Target, a eumetazoan 2-iminobutanoate/2-iminopropanoate deaminase: MSNTVVRRIIQSSFAPAAIGPYSQAVLVDKTLYISGQLGLDTQTGSLVPGGVEAEAKKALDNMGHILEAAGISYKNVVKTTVLLADIGDFGKVNEIYRQYFTENFPARAAYQVAALPRAGRVEIEAVAVVGTIEEQ

Starting antibody Fv: VH: QVQLVQSGAEVKKPGASVKVSCKASGYPASFGTINWVRQAPGQGLEWMGWIYRKSGSTNYAQKVQGRVTMTADTSTSTAYMDLRSLRSDDTAVYYCARYGGEILPTGMYVWGQGTTVTVSS VL: DIVMTQTPLSLSVTPGQPASISCKSSQSLVQSDGVIFLYWYLQKPGQPPQLLIYKVSNRASGVPDRFSGSGSGTDFTLKISRVEAEDVGIYYCMQSDKGLITFGQGTKVEIK

Modelled complex:
Amino acid sequence: MSNTVVRRIIQSSFAPAAIGPYSQAVLVDKTLYISGQLGLDTQTGSLVPGGVEAEAKKALDNMGHILEAAGISYKNVVKTTVLLADIGDFGKVNEIYRQYFTENFPARAAYQVAALPRAGRVEIEAVAVVGTIEEQ
Amino acid sequence: QVQLVQSGAEVKKPGASVKVSCKASGYPASFGTINWVRQAPGQGLEWMGWIYRKSGSTNYAQKVQGRVTMTADTSTSTAYMDLRSLRSDDTAVYYCARYGGEILPTGMYVWGQGTTVTVSS
Amino acid sequence: DIVMTQTPLSLSVTPGQPASISCKSSQSLVQSDGVIFLYWYLQKPGQPPQLLIYKVSNRASGVPDRFSGSGSGTDFTLKISRVEAEDVGIYYCMQSDKGLITFGQGTKVEIK
């Protein structure tokens, strides 16, 4: 049996480009590791206006474009991590989040950080599995 | 198989509106980005915008900004393109196209059959 | 907006001969990570466009190996090594940088 591990870089032009030493996402065999998404407008590279709710929506839309580039959807996401500038925003972020993850929810960690890039209010990273998922 | 089936041909007068539908089959309605592209008679392809069906987020081409609205109904797997204040130079075939594919999205790999919109006085 | 300029706009080819289509962008399409979102489509008479080449040089599924794409920066080329009757139609290049899409004007390829 082969011990070779296949790694591929996954990219979407509809999500903000990588501007540093990272990839938008890396596919290793069937596991897709998605970089933390901020609420950045892809054209300008700036945070969208409207506060944490608008930023959460945009972050999840950016994640969705990356998932689309890998041929999968939010249903393939098995893990998320929600980074918050202020833990008091978690309720607001949850209201947006549940519009994207509606059933068979990913495993999740959520916590407050000292600062986010661009003075963002929320950043969301994910791990997804490429392929058909049979539910238990 | 992914298929996109569009609504039928329309004849409109200047100043009216048209709403073209694009129904996806073979996928859940909430996945993916639908692009709208038009082609005037004897002319090239002109991108009009896209809608990310999951959230309803849109991005419109500059030339149609302010006159176009793209929406999606996830319960029916249908995207819509509404073009207002029609002019004779809006006469074209309007295509919807799905961006993406297996594993690595391959641009606009699935196209609807096209909807002819004729604007004449 | 990024303008895509194709040359020639029309091409008449003897069957079995090569064809080459140029596409130039008004600014570099090279991303900071070296990726280029440049695509080629063929629209056969009476049909919607179909994808031929994605990300400069990758053939879409089912596309014959006589089609090849190349280029970087602002200059891109589609080559058909041996034109066949089924290759008749209008060829378009497309870019999708930052989620904004523009097409070239199209190149009509026909058989002599």

The site comprised a helical face of the target (Asp61, Gly64, His65, Glu68), the neighbouring residues Ile72 to Tyr74, Gln99 and Tyr100, and loops bearing Gln11 to Phe14 and Gln43. The heavy chain covered the helical face and the light chain lay against the loops, the two meeting at Phe14. Antibody residues carry the prefix H: or L: and are numbered sequentially along each chain; target residues have no prefix. All structures and outcomes described here were computed, and none was tested experimentally. Each round was built on and compared with the baseline, the best design up to that point.

In round 1, L:F37T was predicted to destabilize the complex. L:Phe37 in CDR-L1 had rested against Gln11 and Ser13, which the smaller threonine scarcely reached, and L:Asp33 lost its hydrogen bond to Gln11. The ring probably both covered this target loop and helped to position Gln11.

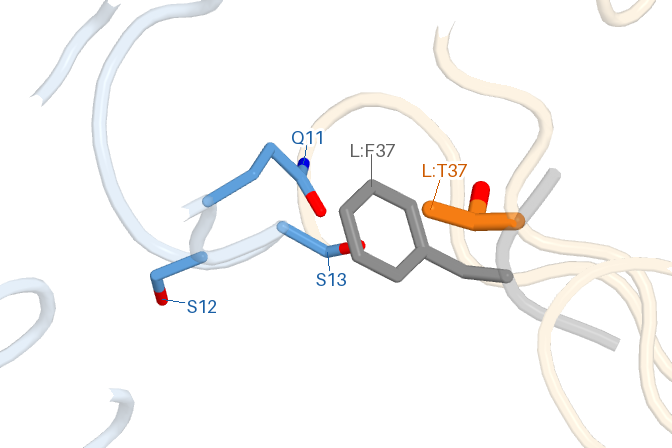
L:F37T beside Gln11, Ser12 and Ser13, with the old side chain in gray, the new one in orange and target residues in blue. Dashes in these pictures mark polar contacts in a single prediction; a bond that most other predictions lack is treated as absent in the text.

Round 2 introduced L:V35T, which left predicted stability essentially unchanged. Threonine, similar in shape to valine, preserved this CDR-L1 position's packing against Gln11 and added a hydrogen bond to it. That bond may only have repaid the cost of removing water from the hydroxyl. Valine was retained.

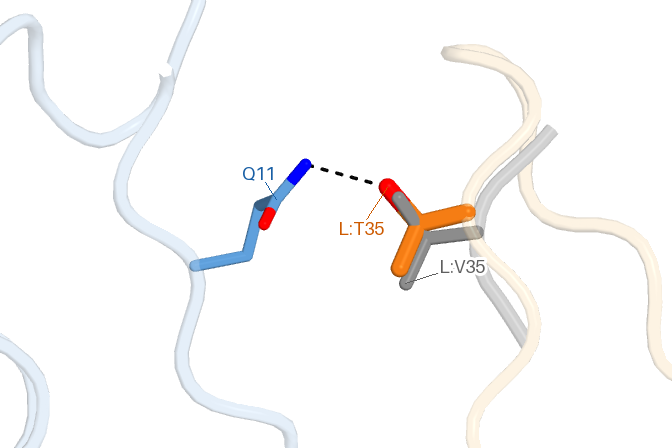
L:V35T beside Gln11.

With H:Y52R in round 3, the modelled interface deteriorated sharply. H:Tyr52 in CDR-H2 had lain across Asp61, Gly64 and His65 and hydrogen-bonded to Tyr74. The variant could not be placed reliably on the target, so its contacts are unknown. A flexible, charged side chain is plausibly a poor substitute for a ring over the flat patch that glycine leaves on a helix.

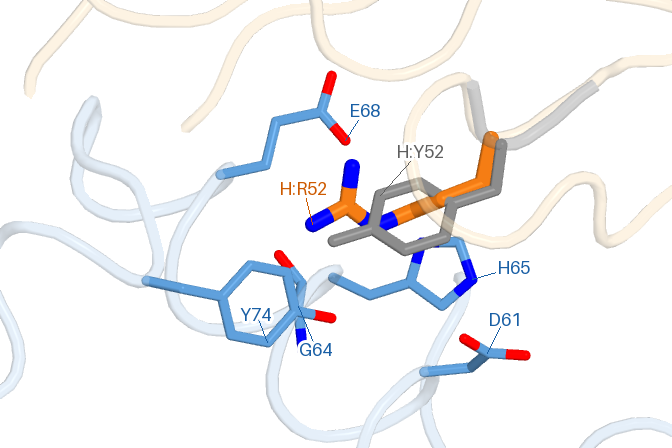
H:Y52R with Asp61, Gly64, His65, Glu68 and Tyr74.

Round 4 combined H:P28Q with H:Y52S and was predicted to destabilize the complex greatly. H:Pro28 in CDR-H1 had made no consistent target contact, and again no dependable binding geometry emerged. Loss of the ring at H:52 was the likelier cause, although the substitutions were not tested separately.

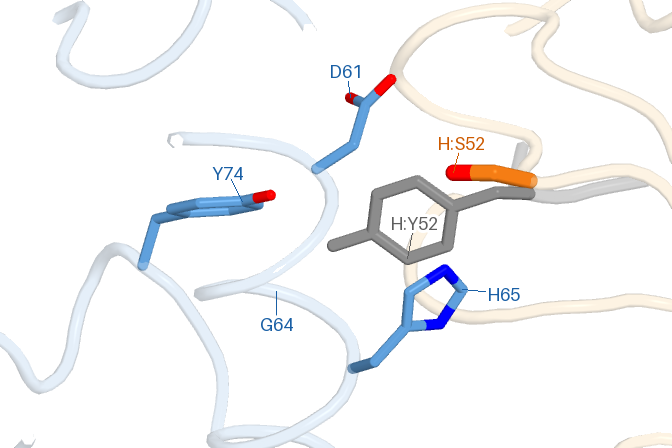
H:Y52S with Asp61, Gly64, His65 and Tyr74.

In round 5, L:S96D was predicted to stabilize the complex greatly, and the variant became the baseline. L:Ser96 in CDR-L3 had hydrogen-bonded to Ser13 through both backbone and side chain. Aspartate kept only the side-chain bond, while L:Lys55 gained a hydrogen bond to Gln11. A carboxylate may be a stronger acceptor for the Ser13 hydroxyl, though the contacts only partly explain so large a gain.

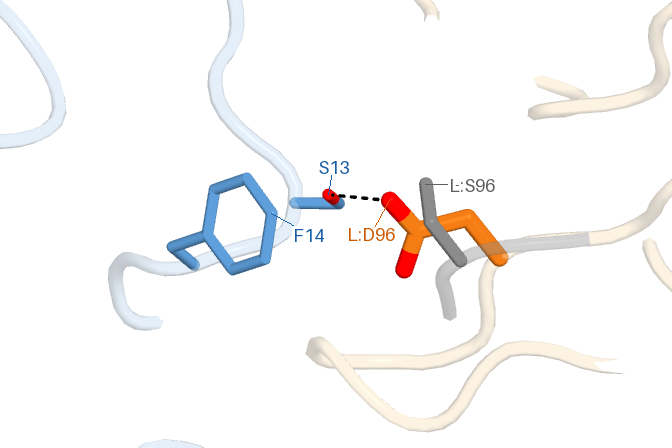
L:S96D beside Ser13 and Phe14.

Round 6 tested L:G99Y, and the modelled interface deteriorated markedly. L:Gly99 in CDR-L3 had formed a main-chain hydrogen bond with the backbone of Ser13. Tyrosine exchanged this for packing against Phe14, Thr42 and Gln43, while L:Lys98 lost contact with Thr42 and L:Leu100 with Gln43. Glycine probably allowed a close backbone approach that a bulky residue could not.

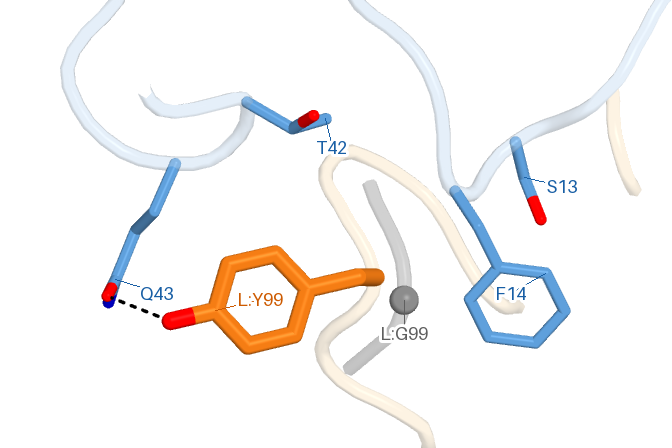
L:G99Y with Ser13, Phe14, Thr42 and Gln43.

Pairing H:Y99E with L:D33M in round 7 made no appreciable difference to predicted stability, and neither was kept. In CDR-H3, glutamate lay against Phe14 as tyrosine had. In CDR-L1, methionine gave up the aspartate's hydrogen bond to Gln11 and only grazed Gln11, Ala18, Gly20 and Tyr22. The bond from L:Lys55 to Gln11 also disappeared. Either these bonds contributed little or the two substitutions offset each other.

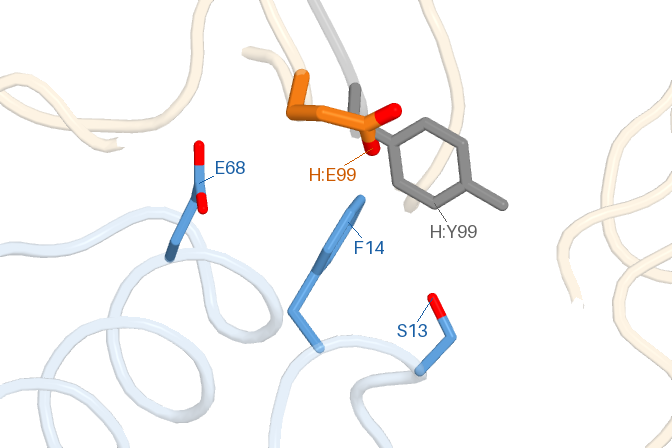
H:Y99E with Ser13, Phe14 and Glu68.

Round 8 combined H:Y52F with H:G101S; the modelled interface improved, and both entered the baseline. Phenylalanine preserved the packing on Asp61, Gly64 and His65 without the hydrogen bond to Tyr74, suggesting that the ring mattered more than its hydroxyl. In CDR-H3, H:Gly101 had brushed Glu68 and Ala70, whereas serine made equally marginal contact with Gly71. These contacts did not explain the gain, and neither substitution could be credited alone.

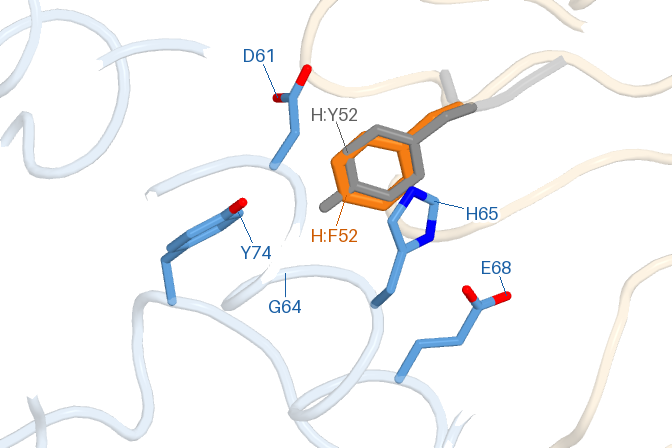
H:Y52F with Asp61, Gly64, His65, Glu68 and Tyr74.

In round 9, H:S55D was predicted to destabilize the complex. H:Ser55 in CDR-H2 had hydrogen-bonded to Asp61. Aspartate packed against Lys57 and Asp61 and formed a salt bridge with the lysine, but its charge sat close to that of Asp61, which also lost its bond from H:Ser57. Repulsion and the lost hydrogen bonds apparently outweighed the salt bridge.

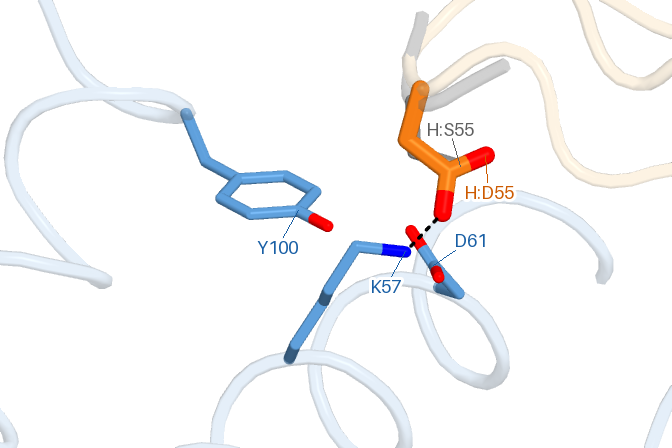
H:S55D with Lys57, Asp61 and Tyr100.

With H:P28L in round 10, the modelled interface improved, and the substitution was carried forward. Where proline had made no lasting contact, leucine packed against Ile72, taking over that contact from H:Phe31. H:Tyr27 also gained a hydrogen bond to the Gly71 backbone. Hydrophobic contact between the aliphatic side chains, and perhaps a less constrained CDR-H1 backbone, could account for the gain.

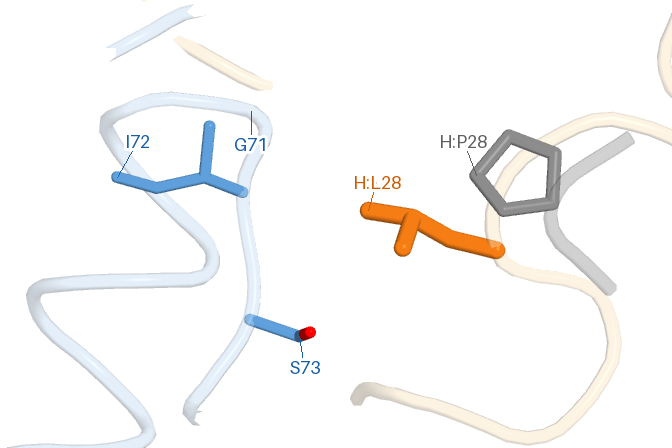
H:P28L beside Gly71, Ile72 and Ser73.

Round 11 applied L:G99Y to the updated baseline and was predicted to destabilize the complex. Tyrosine again traded the backbone bond with Ser13 for contacts with Phe14, Thr42 and Gln43, and this time H:Asn59 lost its hydrogen bond to Gln43. The penalty was smaller than in round 6, but its recurrence supported a preference for glycine over a large ring.

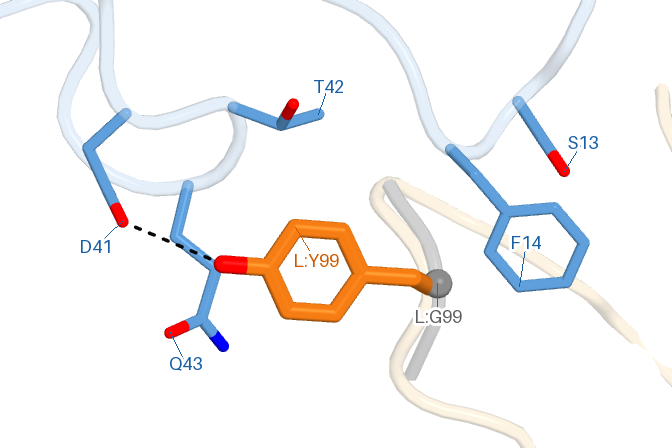
L:G99Y with Ser13, Phe14, Asp41, Thr42 and Gln43.

In round 12, H:K54P was predicted to be roughly neutral and was not adopted. H:Lys54 in CDR-H2 had lain against Tyr74 and Tyr100 and hydrogen-bonded to the Gln99 backbone. Proline retained only the Tyr74 contact, and H:Thr33 no longer packed against Phe14. The lost interactions may have been worth little, or a stiffer loop may have compensated for them.

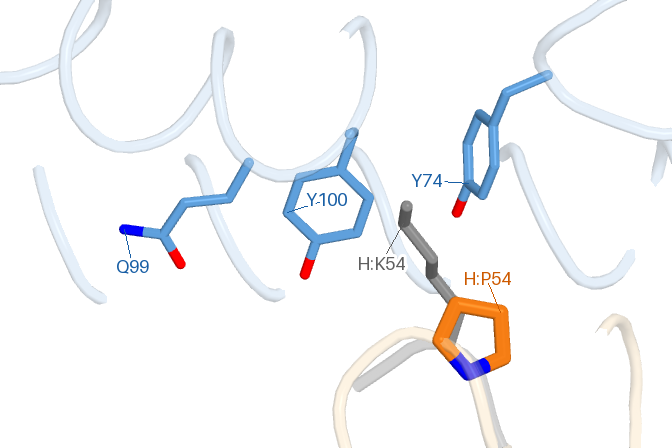
H:K54P with Tyr74, Gln99 and Tyr100.

Round 13 paired H:F31A with H:G100P, and the modelled interface deteriorated severely. H:Phe31 in CDR-H1 had covered Gly64, Glu68, Ser73 and Tyr74, while H:Gly100 in CDR-H3 had only skimmed Glu68. The variant's position on the target was too uncertain to assign contacts. Removal of the ring, distortion of CDR-H3 by proline, or both could have been responsible.

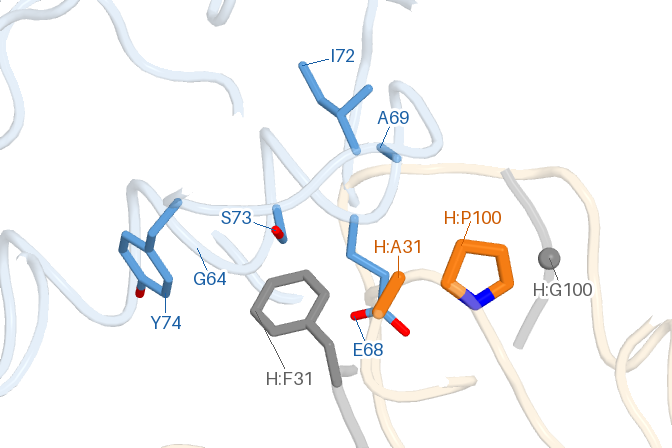
H:F31A and H:G100P, superimposed on the baseline's pose, with Gly64, Glu68, Ala69, Ile72, Ser73 and Tyr74.

In round 14, H:F52T was predicted to destabilize the complex. Threonine still met His65 but no longer reached Asp61 or Gly64, and H:Thr33 lost its contact with Phe14. In keeping with the other variants at H:52, an aromatic ring seemed best able to span this face of the helix.

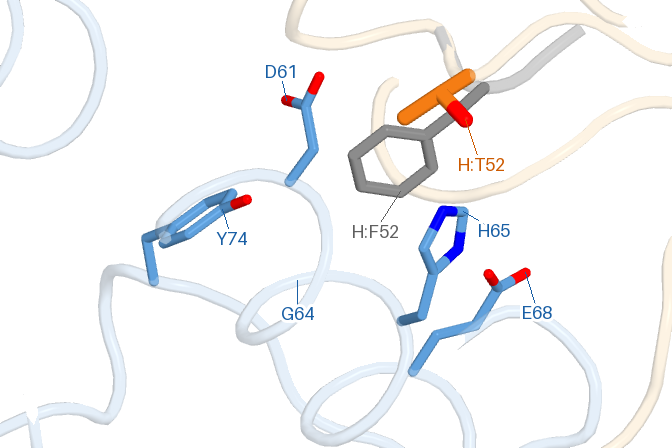
H:F52T with Asp61, Gly64, His65, Glu68 and Tyr74.

The best design overall was the baseline established in round 10, carrying H:P28L, H:Y52F, H:G101S and L:S96D. It was predicted to form a much more stable complex than the starting Fv, and its interface was modelled with confidence. In that model, CDR-H3 residues H:Ser101 to H:Ile103 also engaged Arg8, Ile10, Ala69 and Ala70.

Sequence of this design: VH: QVQLVQSGAEVKKPGASVKVSCKASGYLASFGTINWVRQAPGQGLEWMGWIFRKSGSTNYAQKVQGRVTMTADTSTSTAYMDLRSLRSDDTAVYYCARYGSEILPTGMYVWGQGTTVTVSS VL: DIVMTQTPLSLSVTPGQPASISCKSSQSLVQSDGVIFLYWYLQKPGQPPQLLIYKVSNRASGVPDRFSGSGSGTDFTLKISRVEAEDVGIYYCMQDDKGLITFGQGTKVEIK

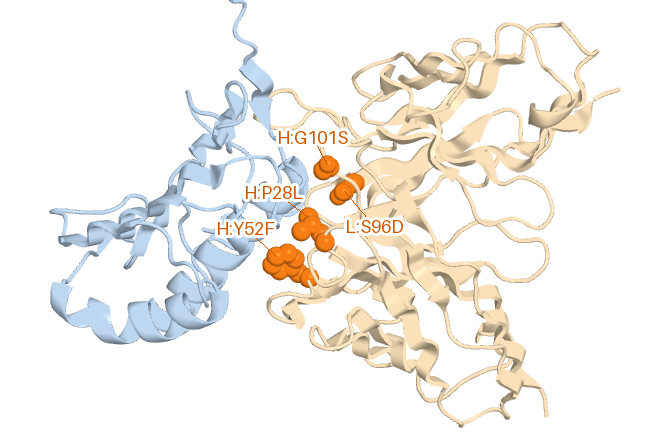
The whole final complex, with the target in pale blue, the antibody in pale orange and side chains that differ from the start as orange spheres.

Taken together, the predictions favored a binder that covered the target helix with an aromatic ring at H:52, with no apparent need for a hydroxyl, and met Ile72 with an aliphatic residue such as leucine at H:28. Near Asp61, they preferred a small, neutral hydrogen-bond donor at H:55. At Ser13, they favored aspartate at L:96, glycine at L:99 and a ring at L:37. Support for H:Phe31, H:Gly100 and H:Ser101 came only from paired substitutions, while H:54, L:35 and, jointly, H:99 and L:33 tolerated the changes tried. The models argued against small residues or arginine at H:52, a smaller side chain at L:37, negative charge beside Asp61, and bulk at L:99 that displaced the backbone bond to Ser13.